Designing a minibinder against a SpoIIAA-like protein

The target is a SpoIIAA-like protein from Hyphomicrobiales, or possibly one domain of it.

Target sequence: MLAIEKQEEDRVFVHLCGPLNADLMQAGLEDLIEAAEDLTNGTMLYVIDDFEWPTAGALAVELKMMPDLLRLLGKFRKCAVLCDAGWIRKVAEIEGMLIPGLEIKSFVSKDREAAENWLTRA

The starting design is a helical minibinder of 69 residues: NDEEFKRKFIAALSLFPGGAILAFAIVKRGLETKEEIMEFYEEAKEKVEEFAENDDEEGYKEYLRRLLQ

Folding the sequences together gives this model.
Amino acid sequence: MLAIEKQEEDRVFVHLCGPLNADLMQAGLEDLIEAAEDLTNGTMLYVIDDFEWPTAGALAVELKMMPDLLRLLGKFRKCAVLCDAGWIRKVAEIEGMLIPGLEIKSFVSKDREAAENWLTRA
Amino acid sequence: NDEEFKRKFIAALSLFPGGAILAFAIVKRGLETKEEIMEFYEEAKEKVEEFAENDDEEGYKEYLRRLLQ
Repeated sequence: MLAIEKQEEDRVFVHLCGPLNADLMQAGLEDLIEAAEDLTNGTMLYVIDDFEWPTAGALAVELKMMPDLLRLLGKFRKCAVLCDAGWIRKVAEIEGMLIPGLEIKSFVSKDREAAENWLTRA
Repeated sequence: NDEEFKRKFIAALSLFPGGAILAFAIVKRGLETKEEIMEFYEEAKEKVEEFAENDDEEGYKEYLRRLLQ
């Protein structure tokens, strides 16, 4: 499942749970692009539960849509990633990577309130 | 410049866990220029598309494991 919800105060909620195939990735990415369409300084709350390795088709869709994803990053000033999975610690080496205008930070799932508070800070 | 391009590209790749593995491989292999990164990305894209077309999920998973080594 890859679910996108446009929330209050230019917040986009992204929920990834379980395995992604090509169809789920395509639909989720299209929803994310649409939810962020009018943003210029939004925030993202990205929750990863029950992670499963994506299929080759799902990754192929992500790679095909890279130009759109690069443009998408310009819509946000902060992204908080909530995940308890051990493999996320390997990805956390990229945590705190700074792009001009965008901060990315990871949290454990229990710290959702802390993540939301961090997103509201300027 | 190449440093800014690399940061943006890695961030975009890392939005989803599959792409995060490629981002990790870019960092681990010390790819620094736009040309190096794009060459790796295009090759990875072609291989992953081929695995998807052939329904070769086992080959795909082995390819990803090799990227992390």

The site on the target is largely hydrophobic. It includes a loop around W53 and P54, a helical stretch from A56 to L73, strand residues such as Y46, and a region from W87 to I104. All structures and outcomes here come from computation, and none was measured in an experiment.

Each round makes several substitutions in the template, meaning the best design so far. Substituted residues always belong to the binder, and the partners they touch belong to the target.

1. Binder L15 touches target L69 and L73, Y41 touches L63 and M66, and K34 has no steady partner. Is the L15->M + K34->E + Y41->H variant predicted to bind less or more avidly than the template? About equally, so the starting design stays. M15 keeps a backbone hydrogen bond to target Y46, and H41 takes over tyrosine's bond to the L63 backbone, which may explain the tolerance.

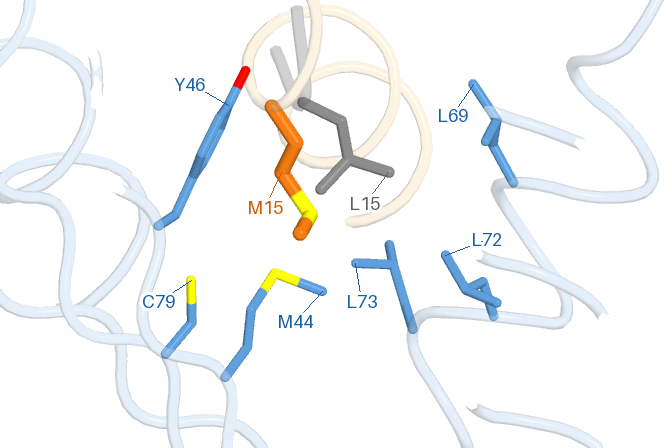
L15->M near target Y46, L69 and L73, with the old side chain gray, the new one orange and target residues blue. Throughout, dashed lines are the polar contacts of just the one model drawn; only those that persist from model to model count as bonds in the text.

2. Binder F9 rests on target M66 and L70, L22 on L63, and F24 on K90. Is the binder improved by F9->L + L22->S + F24->M? It appears not; predicted binding worsens greatly. L9 loses its partners, S22 only grazes L63, and M24 shifts to W87 and V91. A small polar serine probably covers the target's leucine poorly, though its effect is not isolated.

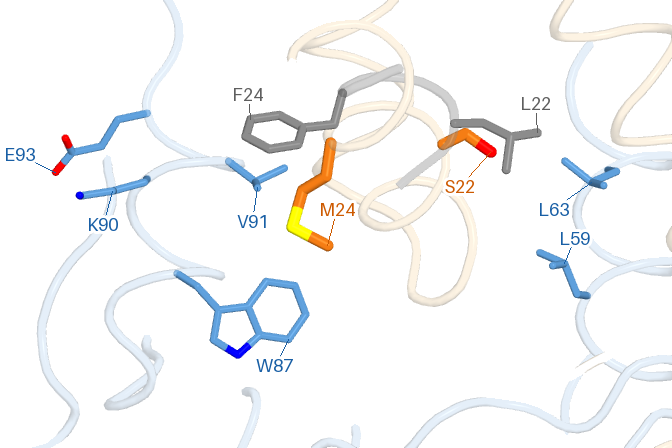
F24->M and L22->S near target L63, W87, K90 and V91.

3. Binder F16, in a loop, sits among target L2, M25, L29, Y46 and E62. E57 touches T55 and bonds to the A56 backbone, while K61 has no steady partner. Should F16->W + E57->Q + K61->I bind more tightly than the template? No; modelled binding is weaker. W16 keeps those neighbors and adds V14, but Q57 lets go and I61 gains nothing. Crowding by the larger ring or the lost contacts could be responsible.

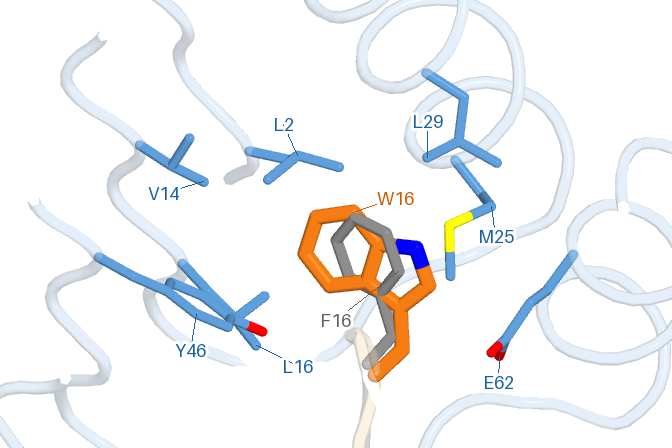
F16->W among target L2, V14, M25, L29, Y46 and E62.

4. Binder G18 lies just within reach of target P54, L59 and E62, K45 touches L63, and L64 touches W53. Is G18->S + K45->R + L64->A expected to bind less or more avidly? Less avidly. S18 presses on W53 and P54, R45 stays on L63, and A64 loses contact. Position 18 may have little room for a side chain, and alanine seems too short to cover the tryptophan.

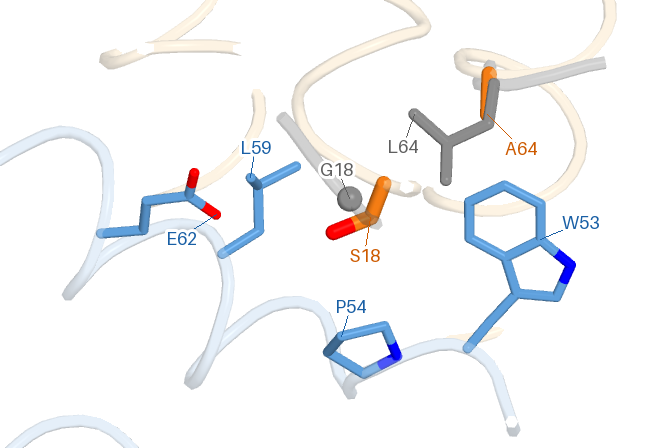
G18->S and L64->A near target W53, P54, L59 and E62.

5. Binder A11 meets target I99, L13 meets M66, and V48 nestles among A56, L59, A60 and L63. Does A11->L + L13->W + V48->I improve the binder? Apparently not; computed binding worsens. L11 adds M97 and I104, and W13 adds L63, which I48 loses. Binder F9 and A12 both come off target M66, suggesting that the bulky tryptophan displaces its neighbors.

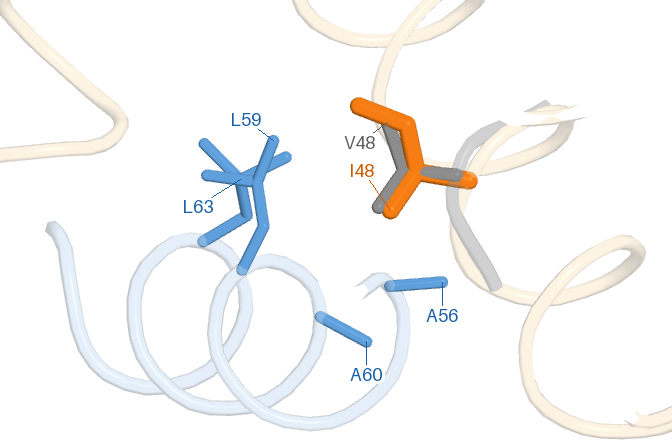
V48->I beside target A56, L59, A60 and L63.

6. Binder Y60, in the fourth helix, covers target P54, T55, A56 and L59, bonding to the backbone of the first two. L15 lies on L69 and L73, and Y41 on L63 and M66. Does L15->Y + Y41->F + Y60->K tighten predicted binding? No; it is weaker. Y15 adds M44, F41 loses the bond to L63, and K60 keeps only the P54 bond and contact with A56. A slender lysine probably cannot replace the ring's broad surface.

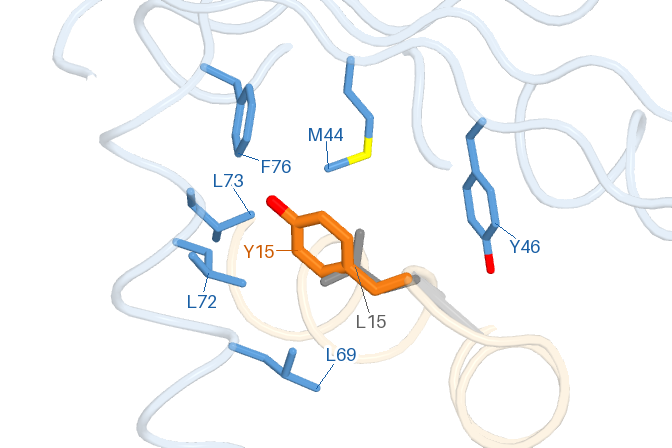
L15->Y near target M44, Y46, L69 and L73.

7. Binder F9 touches target M66 and L70, K45 touches L63, and Y60 lies along P54 to A56 and L59. Would F9->Y + K45->I + Y60->W bind less or more avidly? Much less avidly, by prediction. Y9 and I45 keep the same partners, while W60 loses the T55 bond and its close fit on P54. Binder E49 even gains a salt bridge to target K64, so the contacts do not readily explain so large a drop.

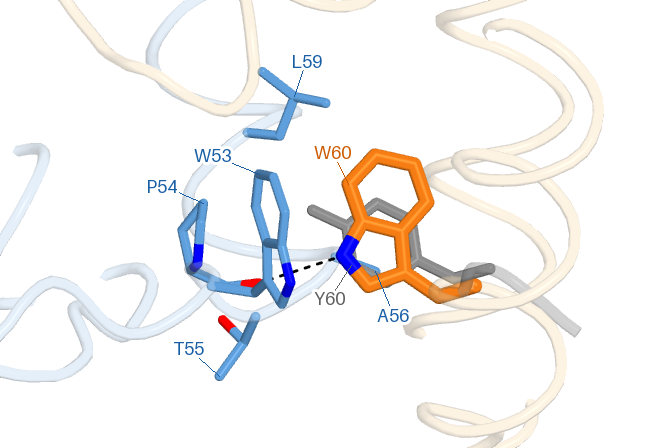
Y60->W beside target P54, T55, A56 and L59.

8. In the first helix, binder R7 touches target M97, F9 touches M66 and L70, and L15 touches L69 and L73. Is the binder improved by R7->K + F9->I + L15->I? It appears not; the prediction hardly changes. K7 moves to L98, I9 holds only M66, and I15 keeps leucine's contacts. Preserving charge at one position and hydrophobicity at the others seems sufficient here.

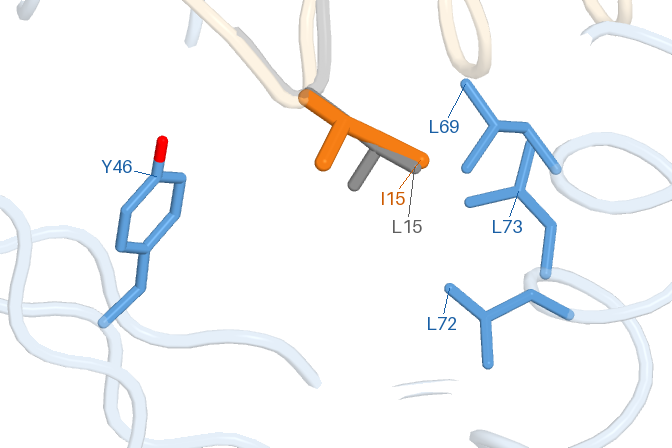
L15->I near target Y46, L69, L72 and L73.

9. Binder P17 fits against target L16, F51 and W87, E49 skims A60, and Y60 covers the P54 region. Should P17->M + E49->D + Y60->V bind more tightly? No; modelled binding is far weaker. M17 loses L16, D49 remains marginal, and V60 reaches only A56. Losing both a rigid proline and a broad ring plausibly loosens the fit.

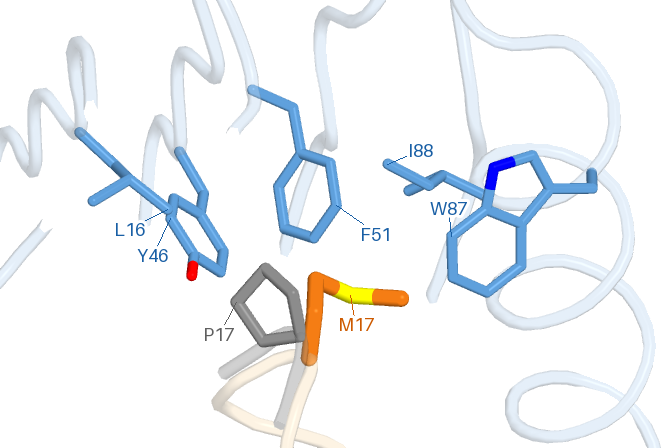
P17->M near target L16, F51 and W87.

10. Binder L13 touches target M66, P17 starts the second helix against L16, F51 and W87, and K61 is free of steady contact. Is L13->V + P17->A + K61->R predicted to bind less or more avidly? Less avidly. V13 keeps M66 and R61 stays free, but A17 touches only P54, and binder G19 loses its backbone bond to target E62. Proline may both fill a hollow and position the nearby backbone.

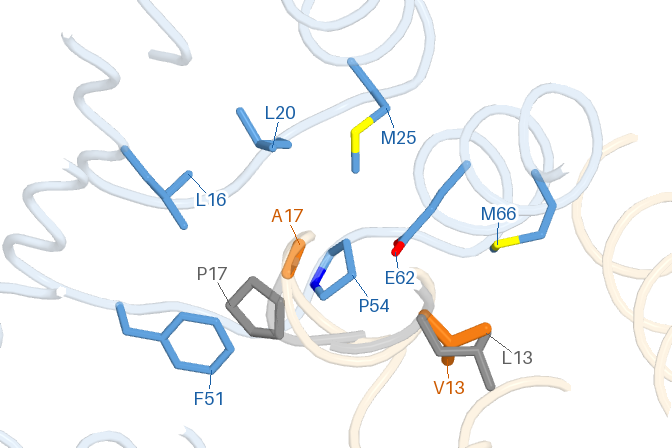
P17->A and L13->V near target L16, F51, P54, E62 and M66.

11. Binder F9 lies on target M66 and L70, while L22 and K45 share L63. Does F9->L + L22->F + K45->Y improve the binder? Apparently not; computed binding is about level. L9 keeps only M66, F22 adds L59, and Y45 adds A60 and K64, so extra contact need not bring a gain. Since leucine at 9 is tolerated here, the drop in round 2 probably involved its companion substitutions.

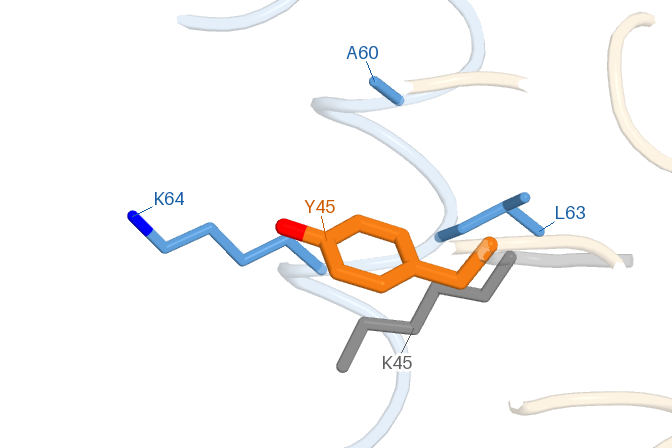
K45->Y beside target A60, L63 and K64.

12. Binder E4 brushes target P100, F16 occupies the pocket around M25, L29 and E62, and Y60 covers the P54 region. Does E4->N + F16->E + Y60->W tighten predicted binding? No; it is far weaker. N4 has no steady partner, and E16 abandons the hydrophobic contacts while placing a negative charge beside target E62. Repulsion is a likely cost, but W60, again off its close fit with P54, also featured in the large drop of round 7.

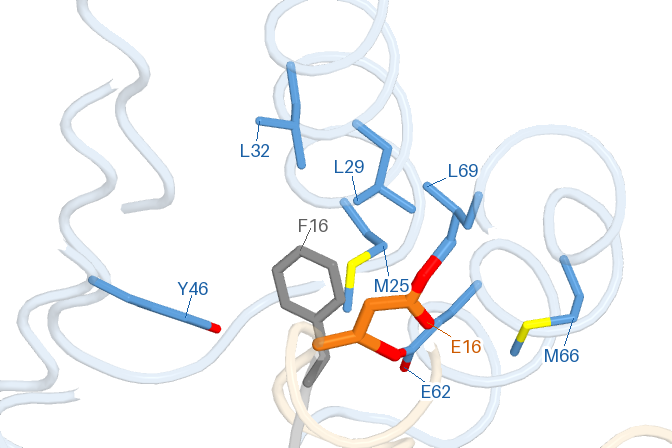
F16->E near target M25, L29, Y46 and E62.

13. Binder I10 touches target I94, L15 touches L69 and L73, and G18 grazes P54, L59 and E62. Is I10->V + L15->M + G18->A expected to bind less or more avidly? Far less avidly. V10 loses I94, M15 trades L69 for C79 and I104, and A18 presses on glycine's neighbors, adding a backbone bond to E62. As M15 was tolerated in round 1, suspicion falls on crowding at 18 or the shorter side chain at 10.

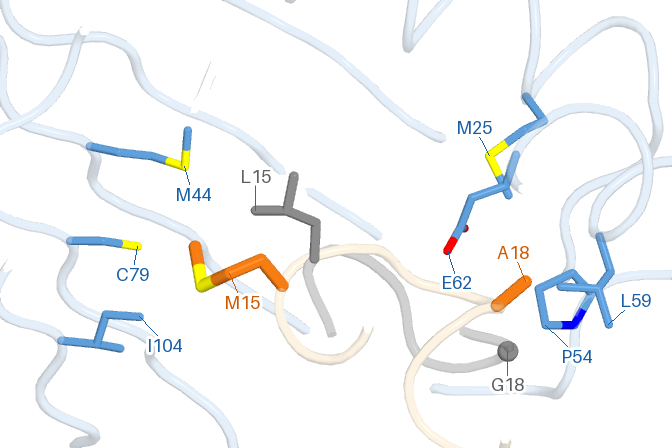
L15->M and G18->A near target P54, L59, E62, C79 and I104.

14. Binder A11 reaches only target I99, L15 lies on L69 and L73, and F24 leans on K90. Is the binder improved by A11->I + L15->M + F24->D? It appears so; predicted binding strengthens, and this variant becomes the template. I11 spans L73, I94, I99 and I104, M15 shifts to L72, and D24 forms a salt bridge with K90, despite the like charge of target E93 nearby. Better hydrophobic filling and the charge pair may both contribute.

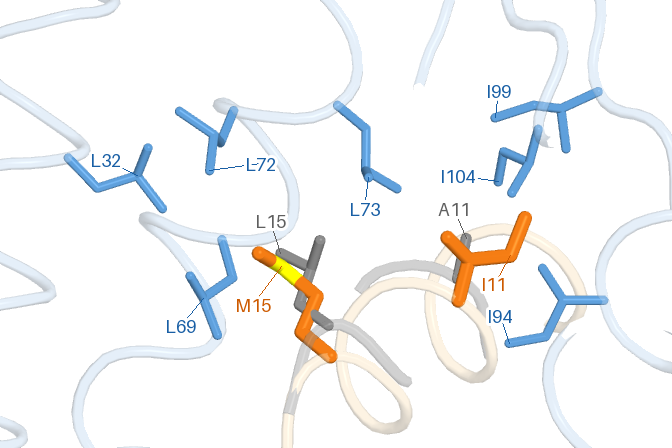
L15->M and A11->I near target L72, L73, I94, I99 and I104.

15. Binder I11 now fills that hydrophobic patch, G19 bonds through its backbone to target E62, and Y60 still covers the P54 region. Should I11->M + G19->V + Y60->Q bind more tightly than the new template? No; modelled binding is far weaker. M11 adds L102, V19 touches E62 and L63 but loses the bond, and Q60 leaves P54 and T55 while bonding to A56. Bulk in place of glycine and the missing ring are both plausible causes.

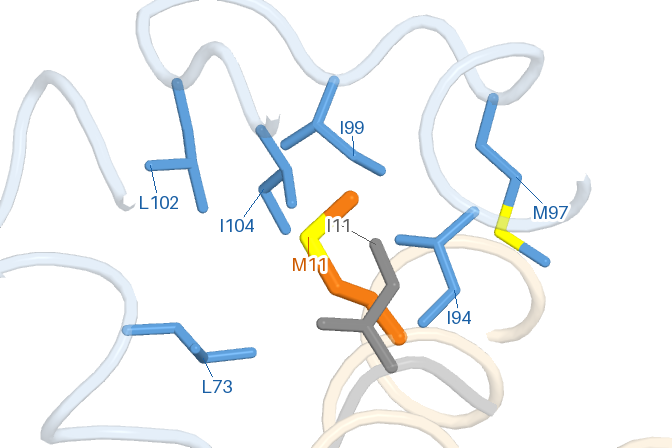
I11->M among target L73, I94, I99, L102 and I104.

16. Binder I11 spans target L73, I94, I99 and I104, M15 touches L72, and Y41 touches L63 and M66. Is I11->A + M15->Y + Y41->H predicted to bind less or more avidly? Less avidly. A11 gives up I94 and I104, although Y15 adds L69 and L73 and H41 preserves tyrosine's contacts. This supports a role for isoleucine at 11, but Y15 also appeared in the weaker variant of round 6.

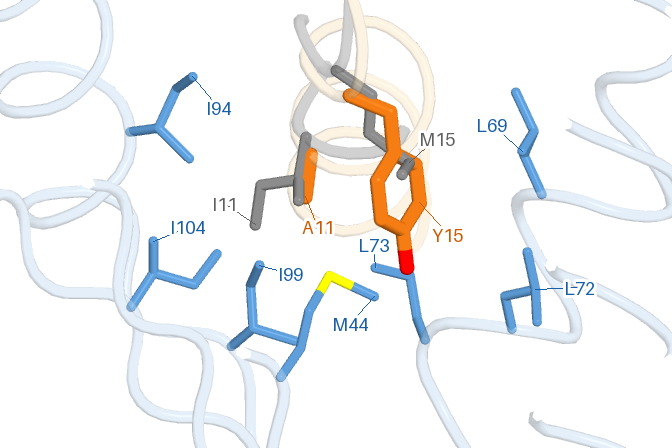
M15->Y and I11->A near target L69, L72, L73, I94, I99 and I104.

17. Binder Y41 bonds to the backbone of target L63, binder F51 grazes A56, and Y60 bonds to P54 while covering it, T55, A56 and L59. Does Y41->H + F51->L + Y60->F improve the binder? It appears so; computed binding strengthens, and all three substitutions enter the template. H41 keeps its bond, L51 stays peripheral, and F60 covers the same surface with no hydrogen bond, so the ring seems to matter more than the hydroxyl. Binder I11, L22 and K45 gain target M97, L59 and K64, respectively, hinting at a snugger fit that no single substitution can claim.

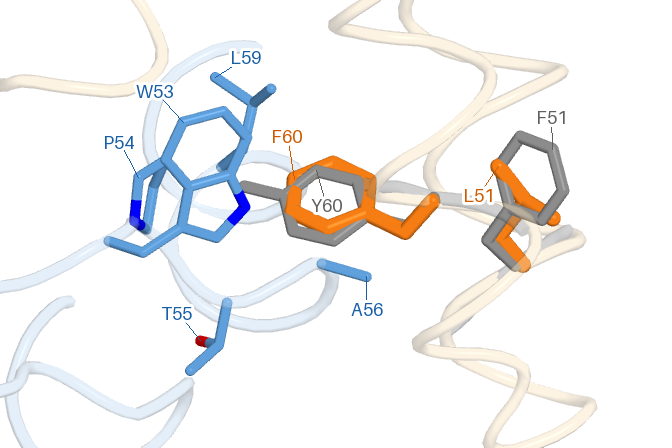
Y60->F and F51->L near target P54, T55, A56 and L59.

18. Binder A12 faces target M66, L69 and L70, S14 touches I94, and V48 sits among A56, L59, A60 and L63. Does A12->I + S14->A + V48->M tighten predicted binding? No; it is weaker. I12 adds L73 and A14 keeps I94, but M48 loses L63, as I48 did in round 5, and binder G19 loses its bond to target E62. The larger side chains may wedge the surfaces apart.

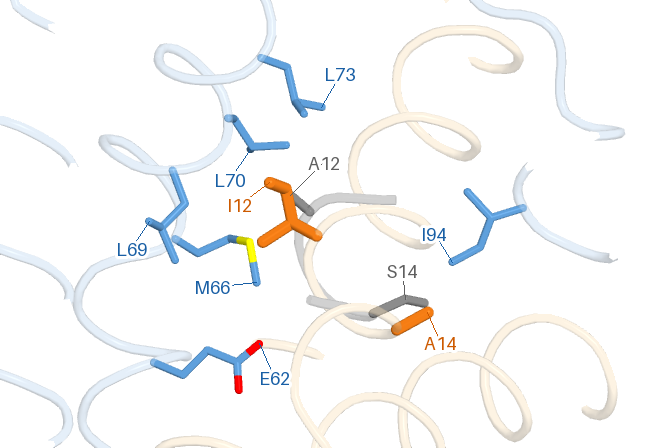
A12->I and S14->A near target M66, L69, L70, L73 and I94.

19. Binder A44 skims target L63, A52 touches A56, and K61 now rests on W53. Is A44->V + A52->H + K61->A expected to bind less or more avidly? About equally, so the template stays. V44 remains marginal, H52 adds G57, and A61 still meets W53, while binder V48 loses target L63. These small gains and losses may cancel.

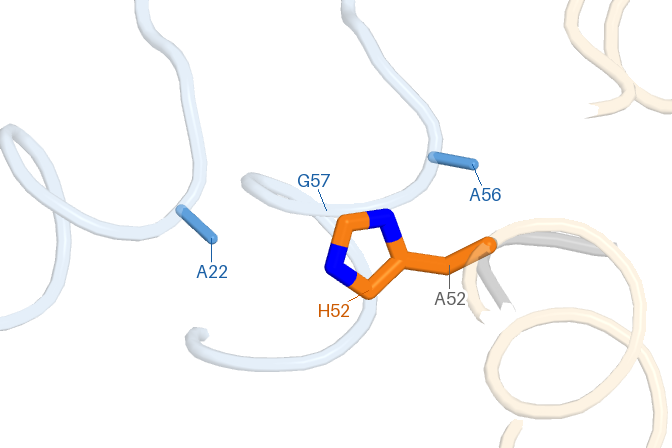
A52->H near target A22, A56 and G57.

The best design overall is the template from round 17, carrying A11->I + L15->M + F24->D + Y41->H + F51->L + Y60->F. It is predicted to bind far better than the starting design, and its interface is modelled with confidence.

Final sequence: NDEEFKRKFIIALSMFPGGAILADAIVKRGLETKEEIMEFHEEAKEKVEELAENDDEEGFKEYLRRLLQ

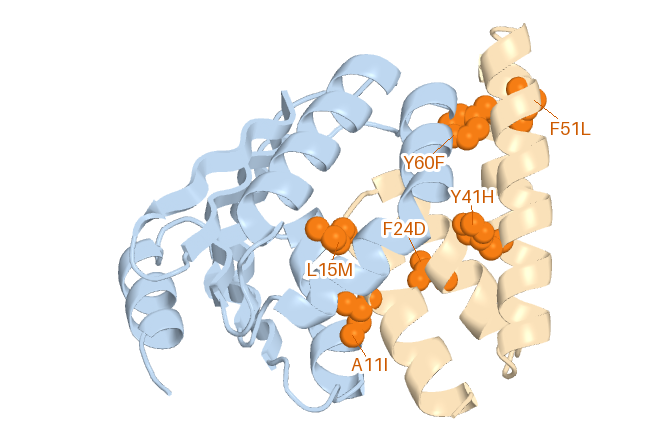
The whole final complex, with the target pale blue, the binder pale orange and side chains that differ from the start as orange spheres.

What, then, does this target want? Because substitutions came in groups, each preference is an inference. The predictions favor a hydrophobic face on the binder's first helix, with isoleucine at 11 reaching target I94, I99 and I104. Leucine, isoleucine or methionine can serve at 15, whose backbone bonds to target Y46. They also favor phenylalanine at 16 in the pocket by target M25 and L29, proline at 17 against target F51 and W87, and phenylalanine at 60 across target P54 to A56.

Around that core, the predictions favor hydrophobic side chains at binder 22 and 64, covering target L63 and W53. Histidine or tyrosine at 41 supplies a hydrogen bond to the target's L63 backbone, and aspartate at 24 pairs with target K90. In the binder, they disfavor replacing the glycines at 18 and 19, enlarging A12 or V48, placing tryptophan at 13 or a negative charge at 16, and exchanging the ring at 60 for tryptophan or a nonaromatic side chain.